# Side-chain substitutions in a minibinder against CutA

The target was the divalent-cation tolerance protein CutA from an unclassified member of the Verrucomicrobiota.

Target sequence: MNEQFVIAFSTFPDKEIAQKIARDLVENAIVACANLVPSVESIYFWNEKVETSAEVFAIFKMTAARYPEFESRLRKLHPYDVPEIVRLNIAEGSAEYLRWIGESCGRN

The starting design was a 69-residue minibinder with four strands and a helix.

Starting sequence: SPSEVVDIRDDRPNGDLMLLIRLSDGSFLVLGLFDGKMTVQYFKADEEAKARAKAAEVTAAIKEKAARQ

Co-folded model of the target and the binder:
Amino acid sequence: MNEQFVIAFSTFPDKEIAQKIARDLVENAIVACANLVPSVESIYFWNEKVETSAEVFAIFKMTAARYPEFESRLRKLHPYDVPEIVRLNIAEGSAEYLRWIGESCGRN
Amino acid sequence: SPSEVVDIRDDRPNGDLMLLIRLSDGSFLVLGLFDGKMTVQYFKADEEAKARAKAAEVTAAIKEKAARQ
């Protein structure tokens, strides 16, 4: 059986929080790496009105086996009560890159 | 079928990224992260060749920048 790989998206209220959480996840080998996009504008309905917020968008890469631990740890650390966490399977990618993800998440 | 990543280019030293995503309706997104800016381009389900050509264009730009470093 081949190991499965995923990406996950989340958003954060600012760069400092996003960096702290991303660093924790990488240091504990829960994710292989994270990309942070420092400024996105989020528009959503909340508390009976349309809200607009500046947020940091994050892309995390990991093995599927690490995803439950990733989600649990992220929910504990995340500043939002209901954080956005969206996952997509990686169906195709270079074998060398996917192996690197597996090795990075297997370091622990 | 669920949405999934069907191509990825990750340049970790520069933080640049390309994702080619096939959506559940068969359409495509090409997500590029380059020089700290994110771009997204949508392609219809019958435009797979165009989506893959755009993904290759983003990948080539990432590789060219990495080669100058």

The site on CutA combined a strand surface (including I7, F9, N35, V37, F57, I59, K61 and L88), the loop from I90 to S94, and a helix bearing Y97, L98 and W100. All structures and binding outcomes here were computed, and none was measured. Each variant was built on the best design so far, the incumbent, and compared with it. Substitutions always refer to the binder.

## E4Y, L19F and R52E

E4Y, L19F and R52E together produced a large predicted loss. Binder E4 had rested against target A91, binder L19 against target F9, and binder R52 had formed a salt bridge with target E92. The variant could not be placed reliably on CutA. Charge repulsion at position 52 or crowding by the new rings may have been responsible.

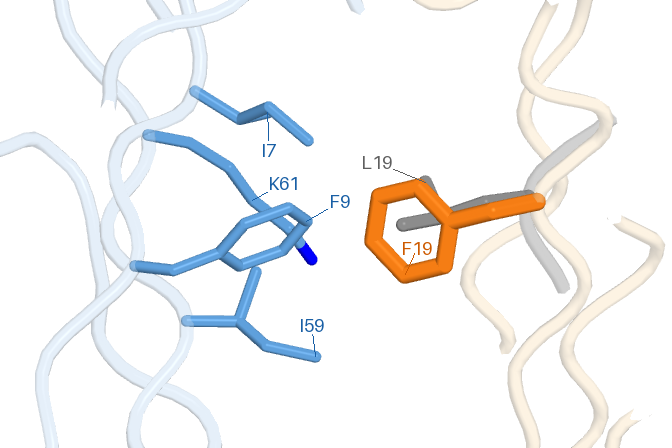
L19F near target I7, F9, I59 and K61, with the old side chain gray, the new one orange and target residues blue. Each close-up shows one of several predicted models, with close polar atoms joined by dashes; the text goes by what most predictions agree on, which may be fewer bonds.

## F28Y and L33I

F28Y with L33I left predicted binding essentially unchanged. Neither ring at binder position 28 made steady contact. On the third strand, isoleucine 33 kept the leucine's contact with target V37 but not with target N35. The starting design remained the incumbent.

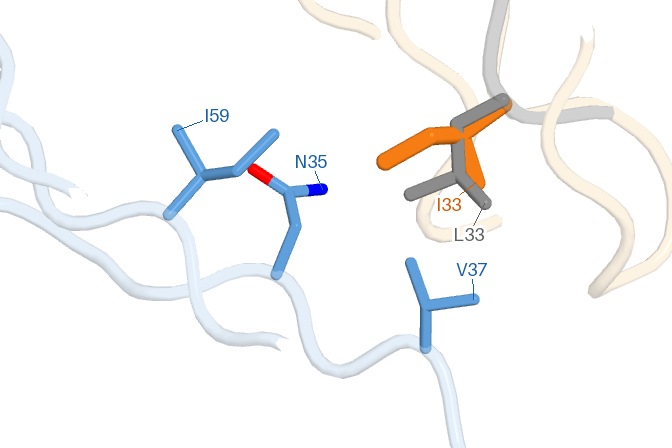
L33I beside target N35, V37 and I59.

## R12K and L31Y

The variant with R12K and L31Y came out behind in the prediction. Lysine, like arginine, lay against target W100, while position 31 traded a faint contact with target I59 for one with target F57. Binder G15 lost its backbone hydrogen bond to target N35, which may explain the setback.

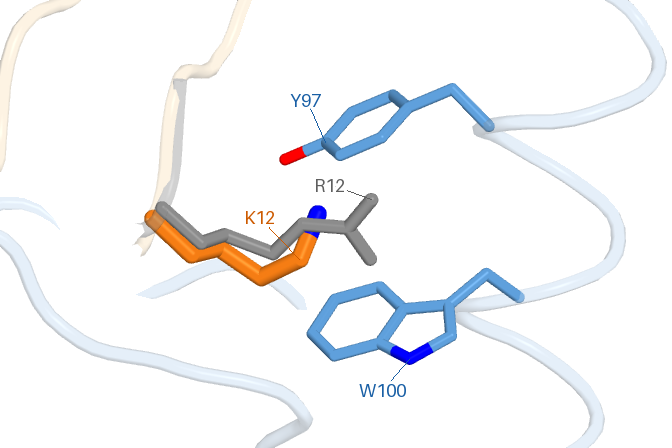
R12K beside target Y97 and W100.

## R12K and L17R

Pairing R12K with L17R was predicted to weaken binding greatly, and no dependable pose emerged. Binder L17, on the second strand, had contacted target N35 and I59. Since R12K had previously allowed a pose, the likelier cause was the charge introduced against the greasy target I59.

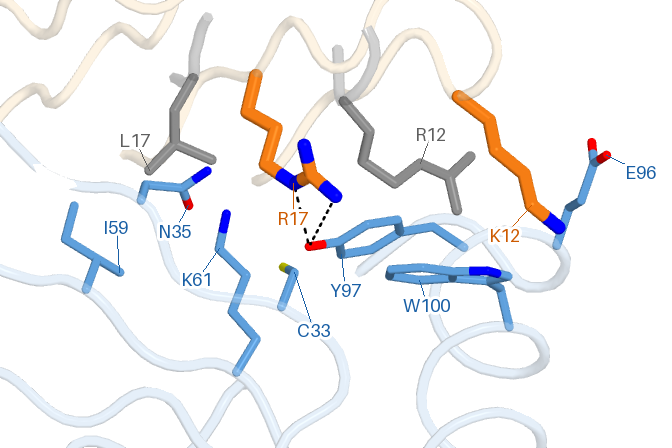
L17R and R12K with target N35, I59, K61, Y97 and W100.

## V5H and I8R

V5H and I8R had a strongly negative predicted effect, leaving the binding mode uncertain. Binder V5 had nestled among target I7, L88 and I90 while its backbone hydrogen-bonded to target N89, A91 and E92. Binder I8 had met target Y97. Larger, polar side chains probably suited these first-strand positions poorly.

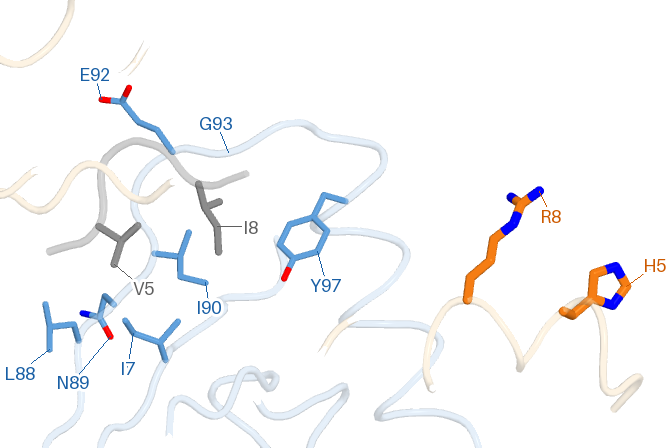
V5H and I8R, laid onto the incumbent's pose, near target I7, L88, I90 and Y97.

## E4R, V6A and R12G

With E4R, V6A and R12G, the design was expected to be a much weaker binder. The original residues had touched target A91, E92 and W100, respectively. No convincing complex formed in the model, perhaps because alanine and glycine offered less surface and favored strand structure less.

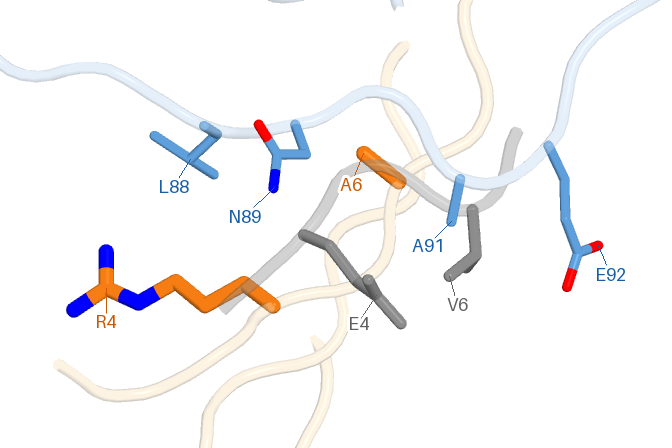
E4R and V6A, laid onto the incumbent's pose, near target L88, N89, A91 and E92.

## L33Q and R52Q

L33Q plus R52Q fell far behind in the prediction, without a settled pose. The substitutions put a polar amide where leucine had met target N35 and V37, and removed the charge that had paired with target E92. Either could have mattered.

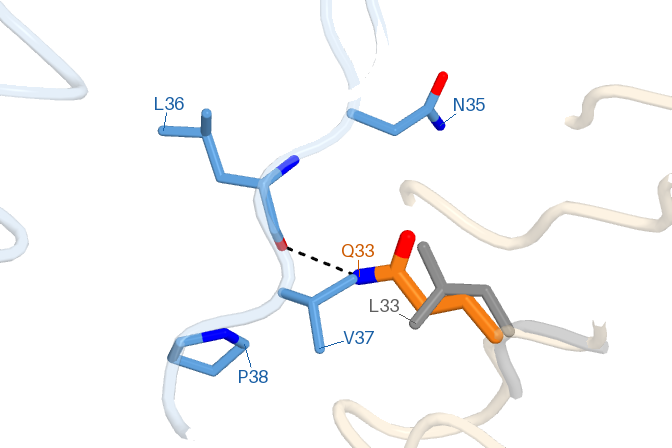
L33Q near target N35, L36, V37 and P38.

## V6N and L17W

A large predicted loss followed V6N and L17W. Binder V6 had leaned on target E92, and binder L17 on target N35 and I59; their replacements could not be located with confidence. Asparagine is a poor strand former, and tryptophan may have been too bulky.

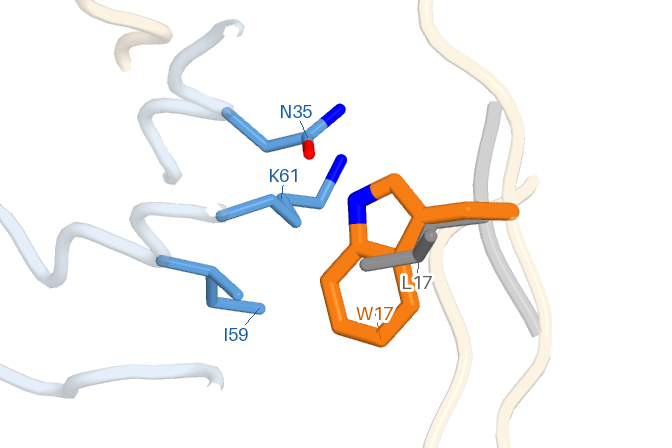
L17W, laid onto the incumbent's pose, near target N35, I59 and K61.

## S3G and L33V

S3G with L33V was predicted to bind more tightly. Valine kept the contact with target V37 and gave up target N35, much as isoleucine had. Glycine 3 grazed target N89 as well as L88, and binder P2 newly settled against target L88. A more flexible N-terminus may have helped, although neither substitution was tested alone. This variant became the incumbent.

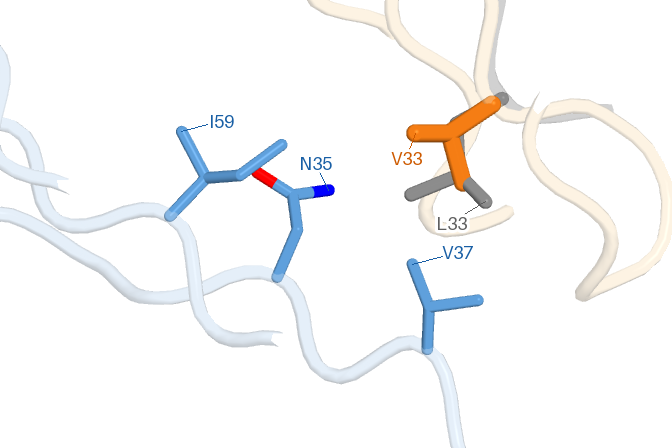
L33V beside target N35, V37 and I59.

## G36D, Y42F and R68Q

The combination of G36D, Y42F and R68Q came out far behind in the prediction. In a binder loop, G36 had skimmed target V37 and P38, whereas aspartate pressed against P38. Binder positions 42 and 68 had no lasting contacts before or after, so the interface offered little explanation.

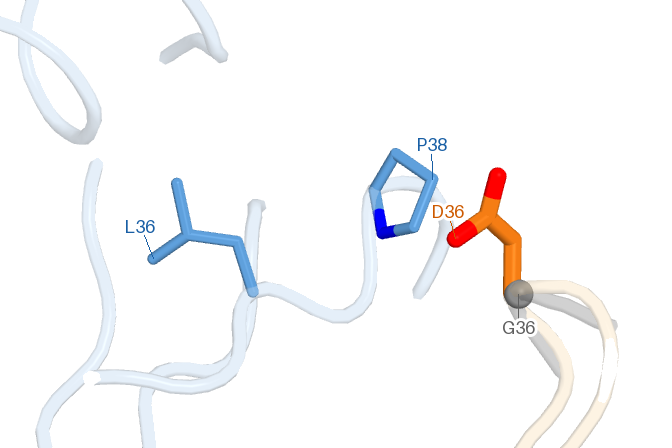
G36D beside target L36 and P38.

## V5M and R12Y

V5M and R12Y were predicted to bind far more weakly, with no trustworthy pose. Methionine is hydrophobic but longer than valine, and may not have fitted among target I7, L88 and I90. Tyrosine, replacing the arginine against target W100, could also have contributed.

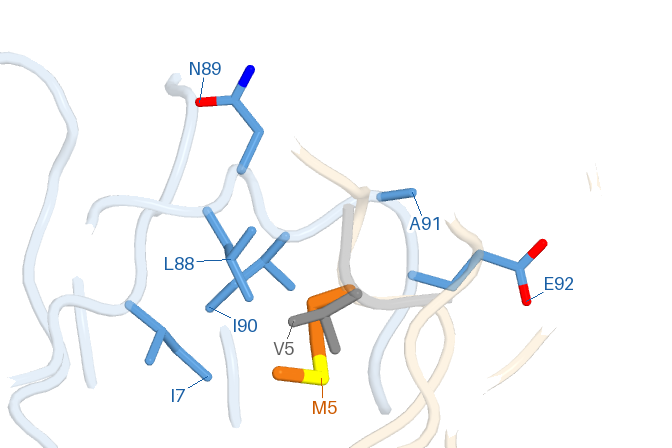
V5M near target I7, L88, N89, I90, A91 and E92.

## I8M and M38A

For I8M with M38A, the predicted effect was strongly negative. Methionine 8 retained target Y97 and also reached target I90. On the fourth strand, alanine 38 touched target V37 but lost the methionine's contact with target F57. Uncovering that ring plausibly outweighed the new contacts.

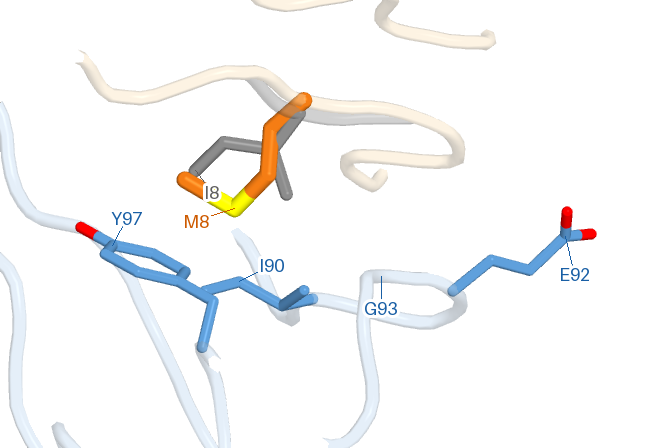
I8M near target I90, E92, G93 and Y97.

## V5E and I21V

V5E and I21V brought a large predicted loss and an unresolved pose. Glutamate introduced a charge where valine had occupied the hydrophobic patch of target I7, L88 and I90, which was probably costly. Shortening binder I21 may also have loosened its hold on target L88.

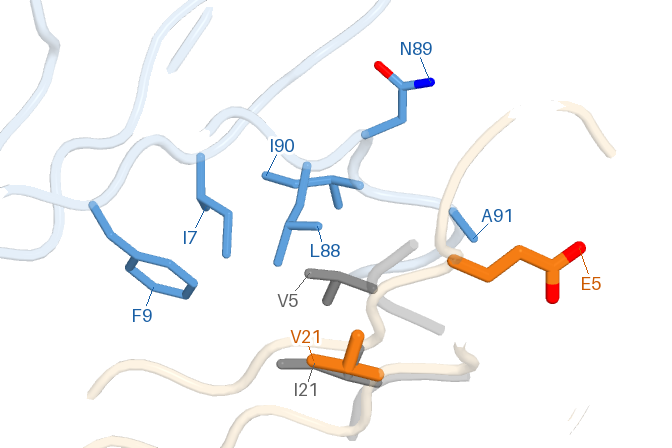
V5E and I21V near target I7, F9, L88 and I90.

## D10G and R12P

D10G together with R12P gave a predicted gain. Glycine surrendered the aspartate's salt bridge with target K61 and hydrogen bond to target Y97, only brushing that ring. Proline, in the following loop, lay against both target Y97 and W100, where arginine had met only W100.

The first strand also rearranged its contacts. Binder I8 gained target K61 and I90, and binder D7 took over from V5 in backbone bonding to target E92, while binder E4 lost target A91. Closer nonpolar packing apparently compensated for the missing polar bonds. This variant became the incumbent.

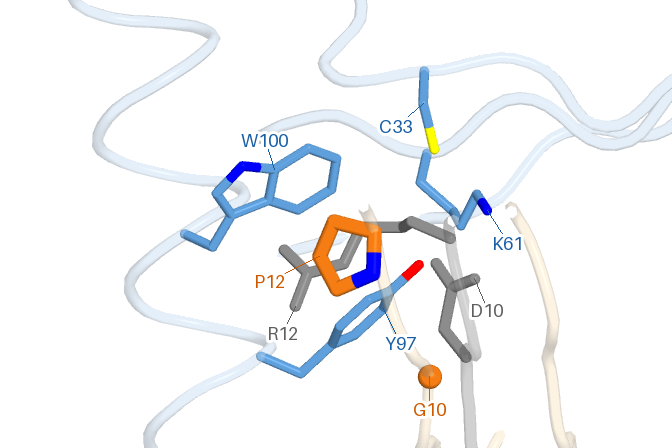
D10G and R12P near target C33, K61, Y97 and W100.

## G15N and I21W

The design carrying G15N and I21W was expected to be a far weaker binder. Asparagine hydrogen-bonded to and rested against target N35, which glycine had bonded through its backbone. Tryptophan reached target F9 in addition to L88, and binder R9 gained polar bonds to target S94 and E96. However, binder I8 lost target K61 and L98, and binder L17 lost target Y97 while gaining N35. The added bulk may have displaced more valuable packing.

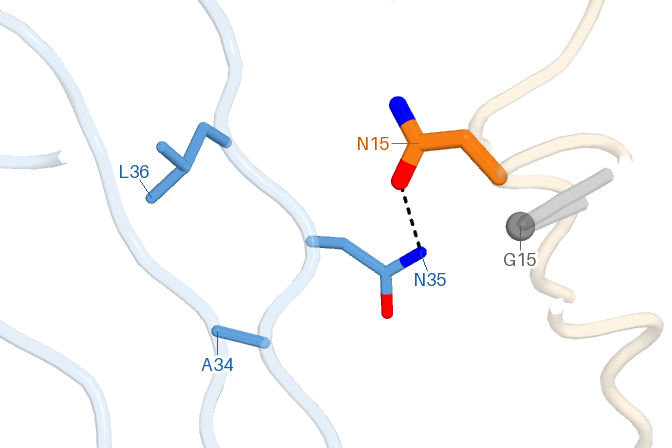
G15N beside target A34, N35 and L36.

## R9Y and G36D

R9Y and G36D made no appreciable predicted difference, and the incumbent stayed. Binder R9 had lain against target S94, whereas tyrosine only grazed S94 and Y97. Aspartate 36, like glycine, made light contact with target V37 and P38.

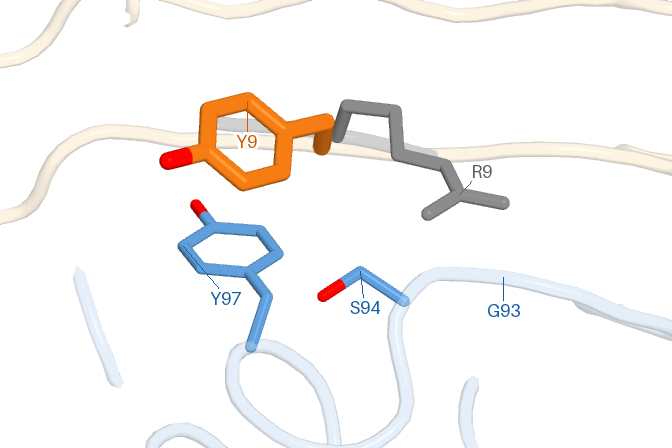
R9Y near target G93, S94 and Y97.

## P13K, G36D and Y42F

P13K, G36D and Y42F came out ahead in the prediction. Binder positions 13 and 42 remained without steady contacts, and aspartate 36 added a faint one with target L36. Elsewhere, binder P2 gained target V86 and binder E4 regained target A91, while binder D7 lost its backbone bond to target E92. Any benefit was probably indirect. G36D and Y42F had fared badly with R68Q on an earlier incumbent, so context seemed to matter. This variant became the incumbent.

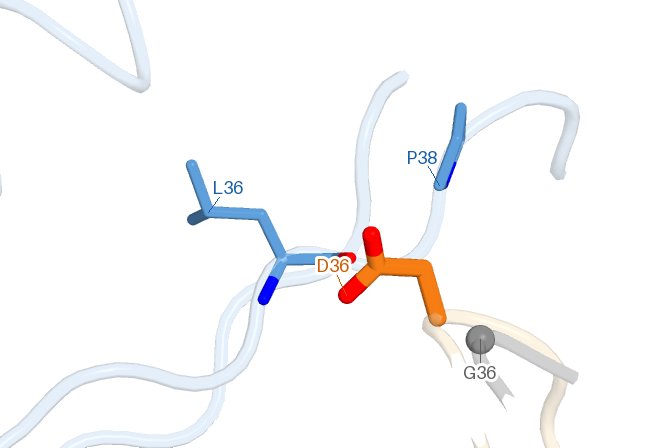
G36D beside target L36 and P38.

## E4Q, L19N and I21L

Predicted binding fell sharply with E4Q, L19N and I21L, and the pose became unreliable. The original residues had contacted target A91, F9 and L88, respectively. A polar asparagine facing the ring of target F9 was a plausible liability, although the other substitutions could share responsibility.

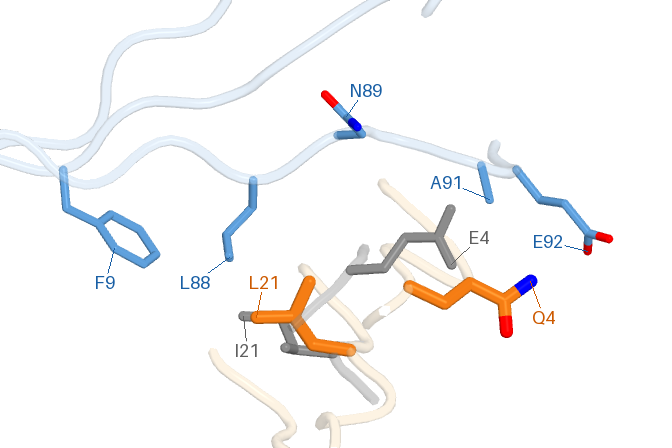
E4Q and I21L, laid onto the incumbent's pose, near target F9, L88, N89 and A91.

## E4M, G10L and D11K

E4M, G10L and D11K led to a large predicted loss, with no credible placement on CutA. Binder E4 had contacted target A91, while binder G10 and D11 had just brushed target Y97. Leucine may have crowded that ring, but the cause could not be isolated.

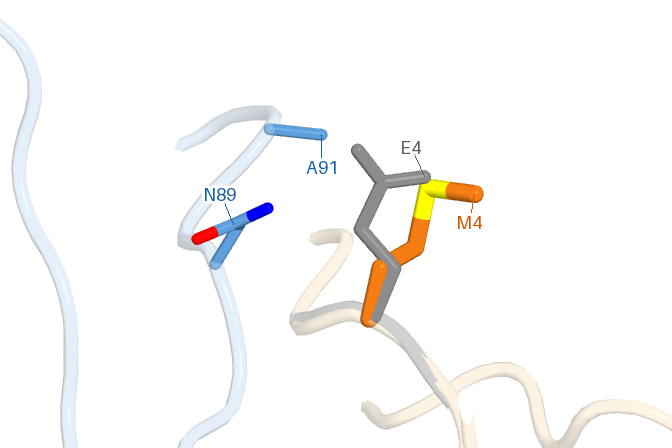
E4M near target N89 and A91.

## The final design

The best design carried S3G, L33V, D10G, R12P, P13K, G36D and Y42F. It was predicted to bind much more tightly than the start, through a confidently modelled interface.

Final sequence: SPGEVVDIRGDPKNGDLMLLIRLSDGSFLVLGVFDDKMTVQFFKADEEAKARAKAAEVTAAIKEKAARQ

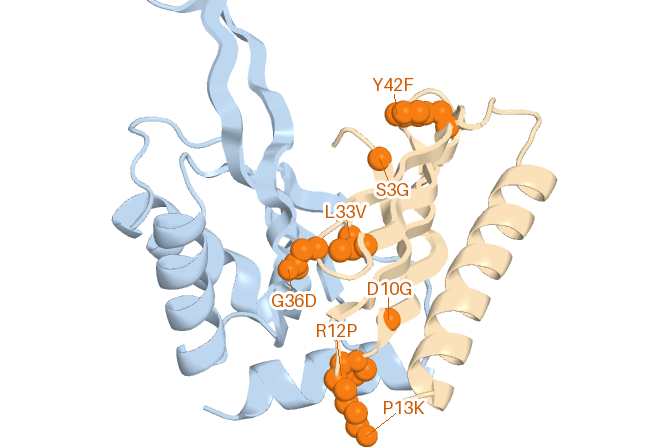
The final complex, with the target pale blue, the binder pale orange and side chains that differ from the start as orange spheres.

## What CutA wants from a binder

The predictions favored a first strand that bonded its backbone to target N89, A91, E92 and S94. Its side chains were compact and hydrophobic: binder V5 among target I7, L88 and I90, and binder I8 against target K61, I90, Y97 and L98. Binder G10 and P12 together suited the aromatic target Y97 and W100.

Across the sheet, the favored design kept binder G15 bonded to target N35 and used medium-sized nonpolar residues: binder L17 against target I59, K61 and Y97, binder L19 against target F9, and binder I21 against target L88. Binder M38 covered target V37 and F57, and position 33 accepted leucine, isoleucine or valine.

The predictions argued against charged, polar or bulkier residues at binder positions 5, 17 and 19, and against tryptophan at 21 or alanine at 38. Every variant that replaced binder E4 or R52 also fell far behind. Because substitutions always came in groups, these preferences remain inferences, but overall the models favored snug nonpolar packing alongside backbone hydrogen bonds.